Engineer: The target is a DUF4242 domain-containing protein, with this sequence: MPTFLDSHPMGPVEEEALKQAQKSPTDEFGITHKNILYNKQENKVFCILDAPNKEAVENSHQKLGMKCDWVIEVQTTA

The starting minibinder is: SRRQRILERAVRRLRRNFPAVKDARAVGDRISYRVRLKGGTFPAEASDSLDELRAFAENVLEFARFLNRMVAARAAGRSDEYQATKDFLNQ

Analyst: Every structure and every effect on binding here is a computer prediction, not a measurement.

Engineer: What do Pro43Leu and Ala55Glu do to the binder?

Analyst: The variant ranks better and becomes the reference. On the binder's third strand, Pro43 rests against the target's Gln75, whereas Leu43 brushes Glu73, Val74 and Gln75. Position 55, in the second helix, has no lasting contact either way. Leucine may suit a strand better than proline, but neither mutation is tested alone.

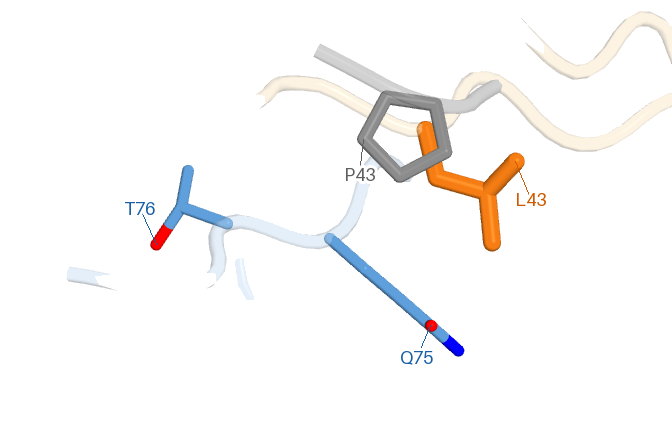
Pro43Leu near the target's Gln75 and Thr76, with the old side chain gray, the new one orange and target residues blue. Here and below, any dashes link polar atoms that lie close in one sampled model; the text counts only contacts that most of the models share.

Engineer: What about Glu62Ile, in the second helix?

Analyst: Predicted affinity falls sharply. Glu62 forms a salt bridge with the target's Lys44, packs against Phe46 and Trp70, and hydrogen-bonds to Trp70. Isoleucine can make neither polar interaction, which may be why no reliable binding mode emerges.

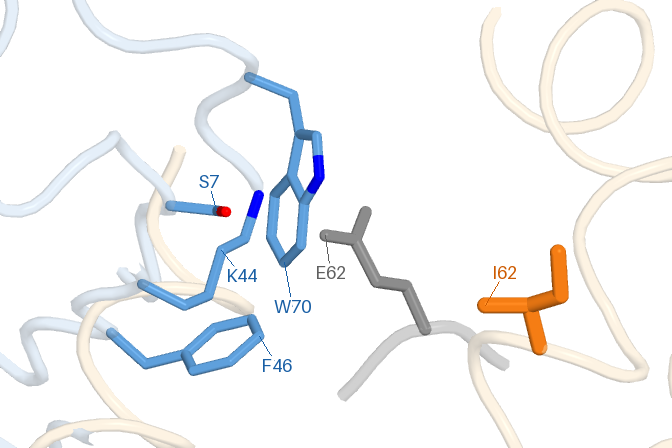
Glu62Ile with the target's Ser7, Lys44, Phe46 and Trp70.

Engineer: And Glu62Ser together with Phe63Asp?

Analyst: The pair is predicted to be strongly deleterious, leaving the binder's placement uncertain. Serine is uncharged and probably too short to replace the glutamate. Aspartate puts a charge where Phe63 meets the target's hydrophobic Leu5 and Phe46. Either could be responsible.

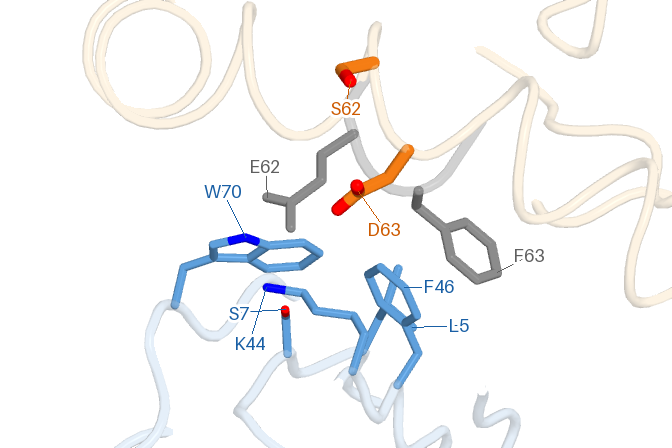
Phe63Asp and Glu62Ser beside the target's Leu5, Ser7, Lys44, Phe46 and Trp70.

Engineer: How does Leu43Pro with Asn59Asp fare?

Analyst: It ranks far worse, with no dependable model of the complex. The binder's Asn59 packs against the target's Trp70 and hydrogen-bonds to it, and aspartate trades its amide for a charge that cannot donate such a bond. Since the starting design accommodates Pro43, Asp59 is the likelier cause, though it isn't isolated.

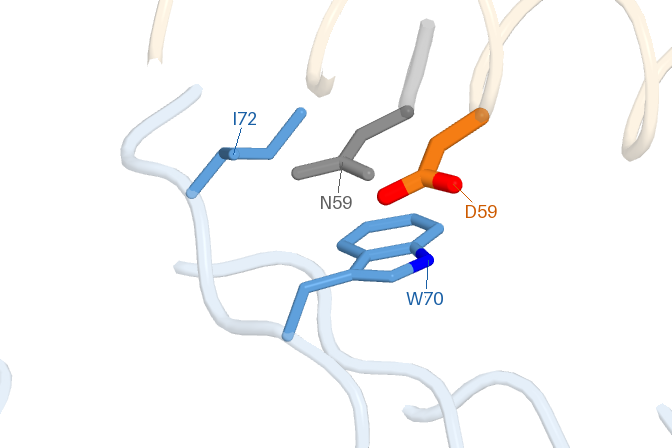
Asn59Asp near the target's Trp70 and Ile72.

Engineer: What happens with Phe66Leu?

Analyst: It is predicted to destabilize the complex severely. Phe66 reaches from the second helix to the target's Leu37, Tyr38, Asn39 and Phe46. Leucine has no convincing bound arrangement, and presumably cannot cover that patch as a broad ring does.

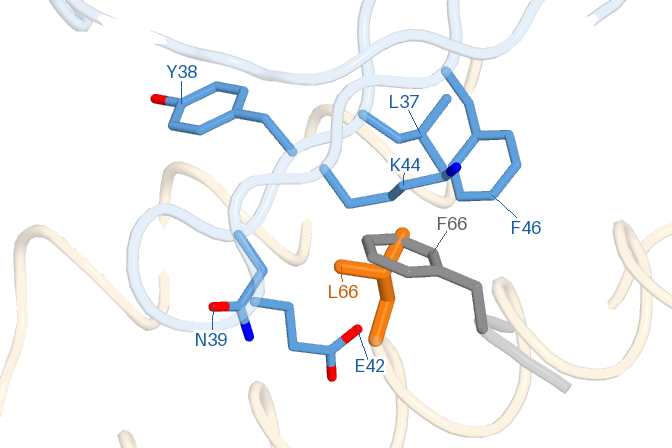
Phe66Leu among the target's Leu37, Tyr38, Asn39, Glu42, Lys44 and Phe46.

Engineer: Suppose Glu45Leu is combined with Val60Ser?

Analyst: Predicted affinity is much lower, and the docking becomes uncertain. The binder's Glu45, in a loop, only grazes the target's Glu73 and Gln75, while Val60, in the second helix, grazes Ile72. Such light contacts don't explain so large a drop.

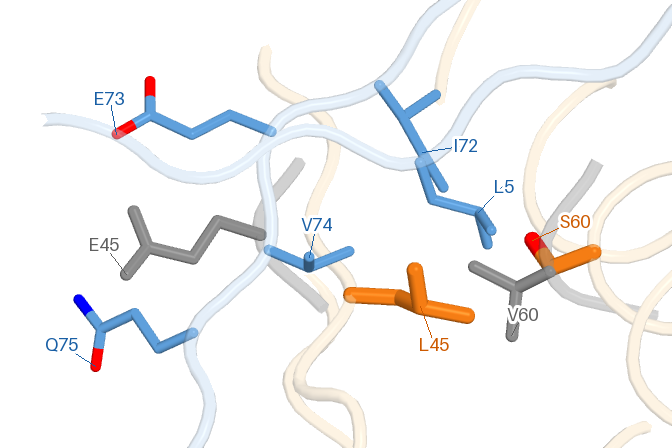
Glu45Leu and Val60Ser with the target's Leu5, Ile72, Glu73, Val74 and Gln75.

Engineer: What does Glu62Asn give?

Analyst: A far worse ranking, with no trustworthy placement. Asparagine can hydrogen-bond, but it is shorter than glutamate and has no charge to pair with the target's Lys44. Polarity alone seems insufficient here.

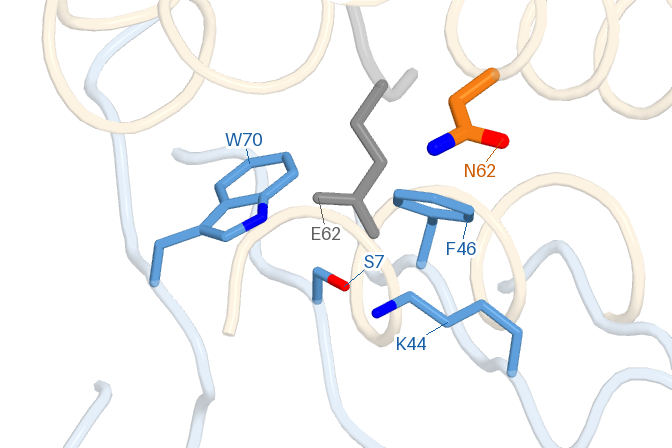
Glu62Asn facing the target's Ser7, Lys44, Phe46 and Trp70.

Engineer: And Phe66Ile?

Analyst: Predicted affinity drops steeply, and the binding mode is unresolved. Like leucine, isoleucine is hydrophobic but smaller than phenylalanine. The patch around the target's Leu37 and Phe46 appears to need the ring's size or flat shape.

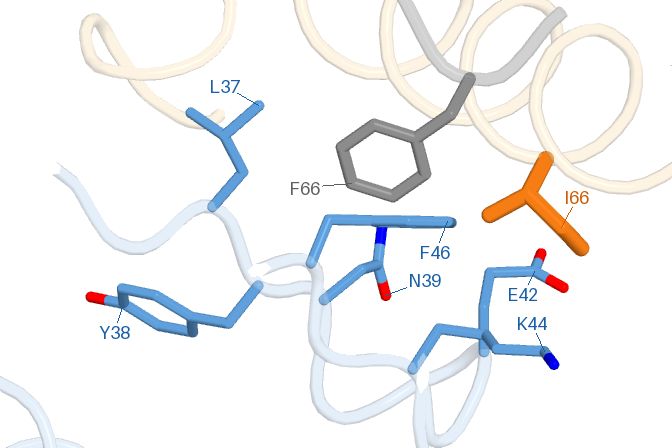
Phe66Ile beside the target's Leu37, Tyr38, Asn39, Glu42, Lys44 and Phe46.

Engineer: How about Leu43Thr with Phe63Asp?

Analyst: That variant ranks far worse and cannot be positioned reliably. Leu43 has only glancing contact with the target's Glu73 to Gln75, whereas Phe63 packs against Leu5 and Phe46. Both variants carrying Asp63 do badly, suggesting that charge is unwelcome there, though each includes another mutation.

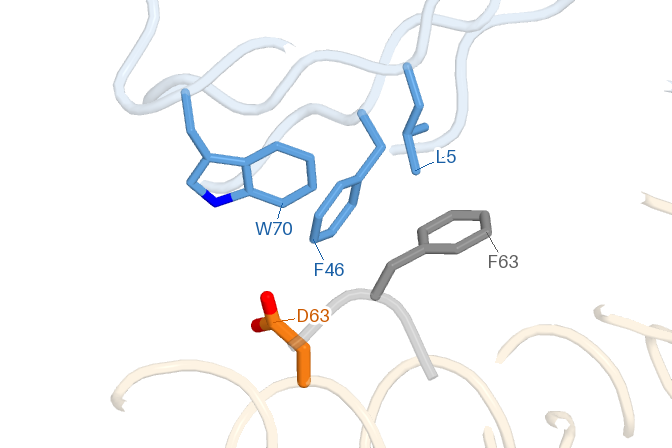
Phe63Asp near the target's Leu5, Phe46 and Trp70.

Engineer: What is the effect of Glu81Gln, in the binder's C-terminal loop?

Analyst: It is predicted to be beneficial, so this variant is the new reference. Either residue hydrogen-bonds through its backbone to the target's Asn39. Elsewhere, the binder's Phe42 gains packing against the target's Leu5 and Val74. Removing a negative charge may help near the target's Glu42, but the local contacts don't explain the gain.

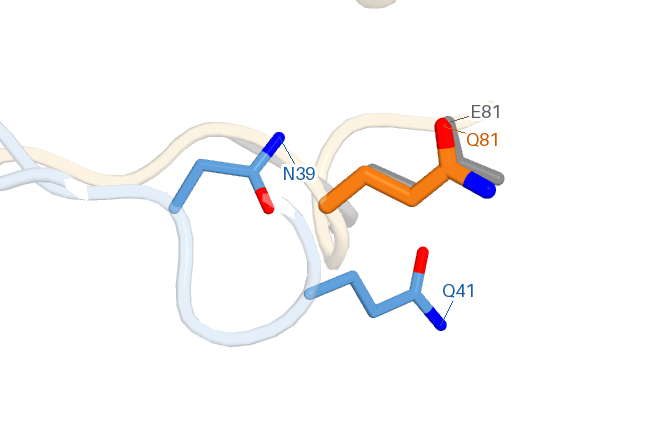
Glu81Gln with the target's Asn39 and Gln41.

Engineer: What about Lys38Asn, on the third strand?

Analyst: Predicted affinity is lower. Lys38 has no persistent contact, and Asn38 just skims the target's terminal Ala78. The contacts offer no clear reason for the decline, and lysine stays.

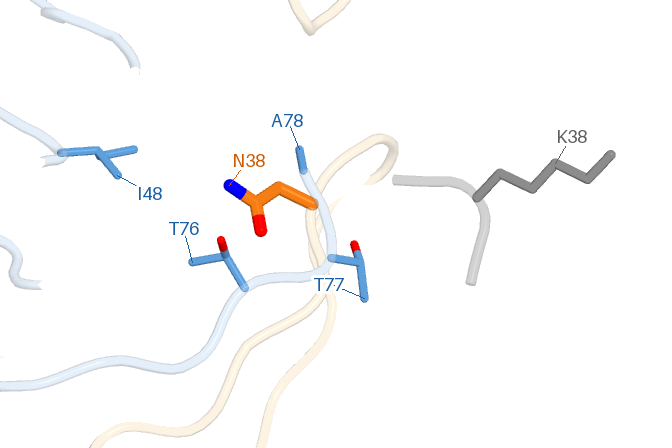
Lys38Asn with the target's Ile48, Thr76, Thr77 and Ala78.

Engineer: And Leu37Arg, in the loop just before it?

Analyst: It is predicted to stabilize the complex greatly, and is carried forward in the reference. Neither leucine nor arginine steadily contacts the target. However, the binder's Gly39 gains a backbone hydrogen bond to the backbone of the target's Thr77, and Leu43 now packs against Glu73 and Val74. The effect looks indirect, perhaps through better seating of the third strand along the target's.

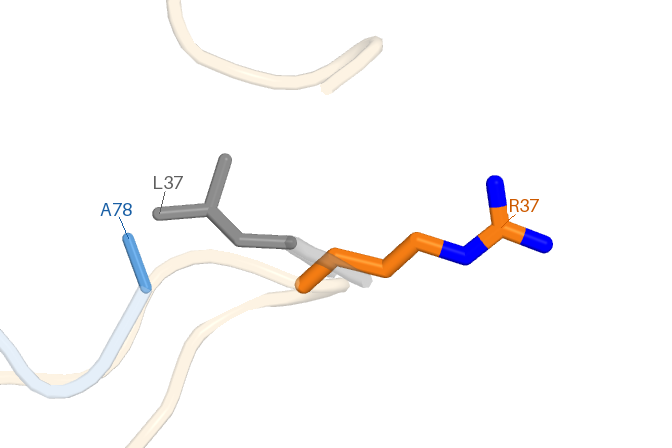
Leu37Arg near the target's Ala78.

Engineer: What do Phe42Leu and Asn59Ile do together?

Analyst: Predicted affinity plunges, and no credible complex emerges. The binder's Phe42 packs against the target's Leu5, Ile72 and Val74, a cluster leucine may underfill. Ile59 cannot keep asparagine's side-chain hydrogen bond to Trp70. Their effects can't be separated.

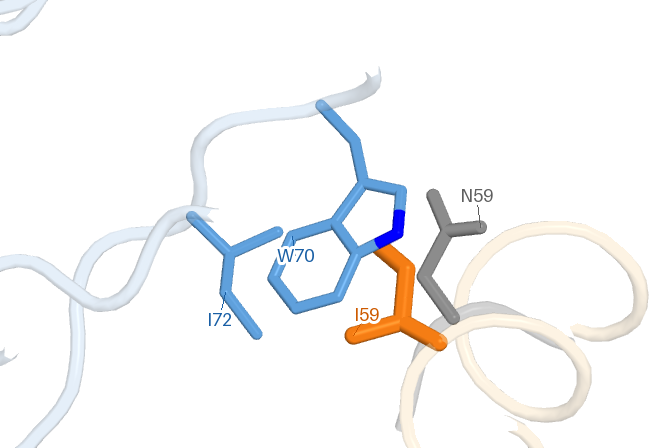
Asn59Ile beside the target's Trp70 and Ile72.

Engineer: And Phe42Tyr by itself?

Analyst: It is predicted to be highly deleterious, with the binder's position left in doubt. The ring remains, but the added hydroxyl may be crowded or lack a partner among the target's nonpolar Leu5, Ile72 and Val74.

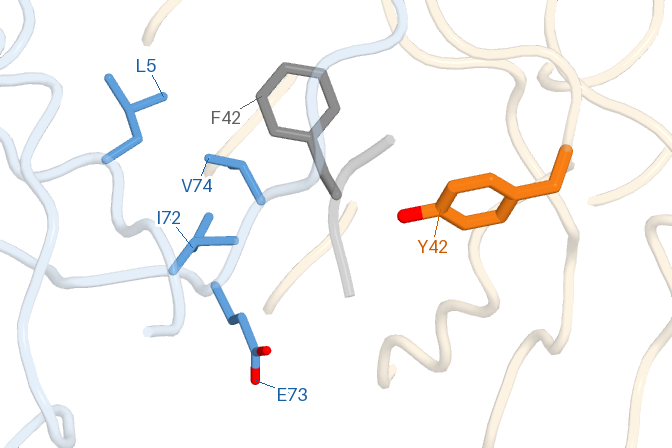
Phe42Tyr with the target's Leu5, Ile72, Glu73 and Val74.

Engineer: How does Glu62Asp with Leu67Phe come out?

Analyst: It ranks far worse. Asp62 keeps the salt bridge to the target's Lys44 but loses the packing against Phe46 and Trp70 and the hydrogen bond to Trp70. In the same helix, Phe67 loses leucine's faint contact with the target's Leu37, while Phe66 gains packing against Lys44. Glutamate's length probably matters alongside its charge, though Phe67 may contribute.

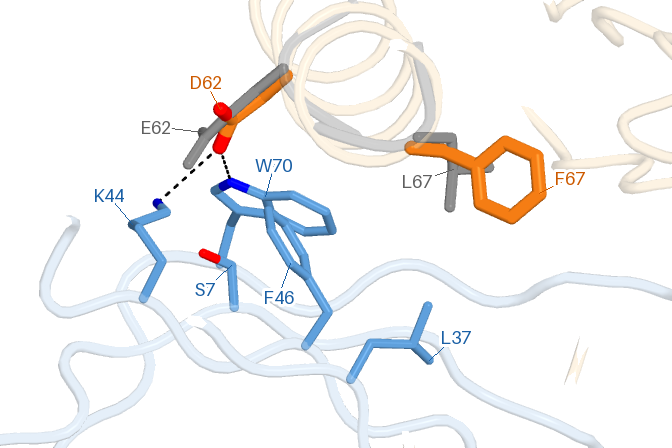
Glu62Asp and Leu67Phe with the target's Ser7, Leu37, Lys44, Phe46 and Trp70.

Engineer: What about Arg69Ile with Tyr82Phe?

Analyst: Predicted affinity is far lower, with no reliable docking. The binder's helical Arg69 forms a salt bridge with the target's Glu42, and Tyr82, in the C-terminal loop, hydrogen-bonds to Glu42 while packing against it and Asn39. The mutations remove both the charge and the hydroxyl, plausibly leaving that carboxylate without partners.

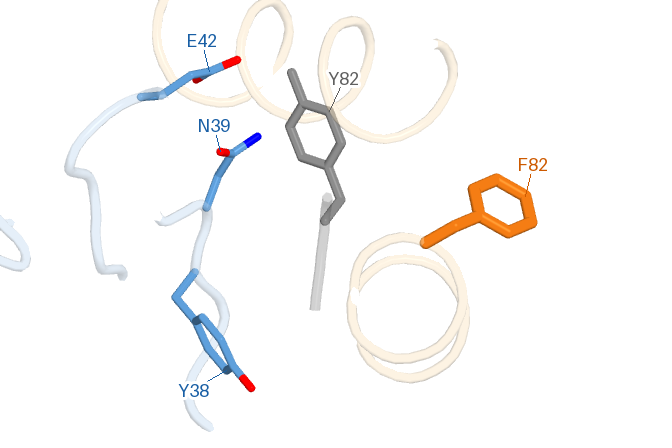
Tyr82Phe near the target's Tyr38, Asn39 and Glu42.

Engineer: And Leu43Tyr with Tyr82Asn?

Analyst: This variant ranks worse. Tyr43 keeps leucine's backbone bond to the target's Glu73 and its packing along Glu73 to Gln75, and adds a hydrogen bond to Gln75. Asn82 loses tyrosine's hold on Glu42 and only brushes Glu15, Tyr38 and Asn39. The binder's Gln81 also loses its bond to Asn39, and Gln83 its backbone bond and packing with Tyr38. The loosened loop probably outweighs any gain at 43.

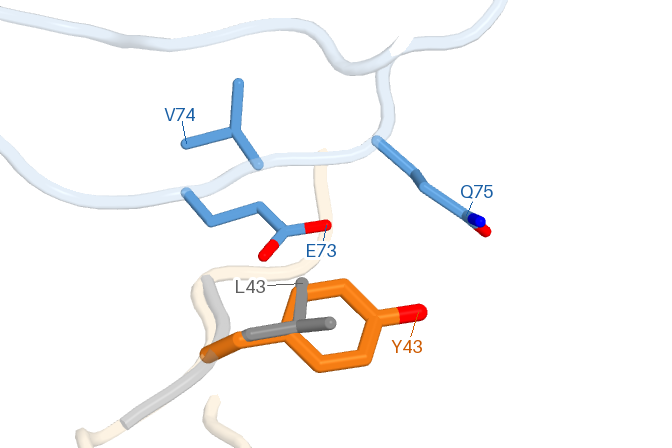
Leu43Tyr along the target's Glu73, Val74 and Gln75.

Engineer: Which design is best overall?

Analyst: The one carrying Leu37Arg, Pro43Leu, Ala55Glu and Glu81Gln, which ranks far better than the start and has a confidently predicted interface: SRRQRILERAVRRLRRNFPAVKDARAVGDRISYRVRRKGGTFLAEASDSLDELREFAENVLEFARFLNRMVAARAAGRSDQYQATKDFLNQ

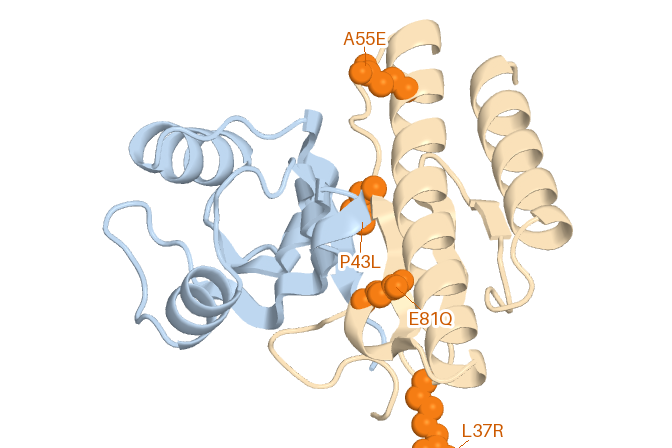
The whole final complex, with the target pale blue, the binder pale orange and side chains that differ from the start as orange spheres.

Engineer: So what does this target want from a binder?

Analyst: The predictions favor a strand paired with the target's last strand, with the binder's Gly39, Thr41 and Leu43 bonding backbone to backbone with Thr77, Gln75 and Glu73. Arg37 seems to help indirectly, and Phe42 suits the target's Leu5, Ile72 and Val74.

On the binder's helix, they favor phenylalanines at 63 and 66 over the hydrophobic surface around the target's Phe46, an amide at 59 for Trp70, and glutamate at 62, long enough to reach both Lys44 and Trp70. The binder's Arg69 and Tyr82 supply polar partners for the target's Glu42. In the C-terminal loop, glutamine is preferred to glutamate at 81, while Gln83 and Thr85, never varied, pair with the backbone of the target's Tyr38 and Ile36.

The predictions argue against smaller aliphatic residues at 66, a hydroxyl on the ring at 42, and shorter or uncharged residues at 62. On the weaker evidence of paired mutations, they also disfavor aspartate at 59 or 63 and stripping the target's Glu42 of its partners.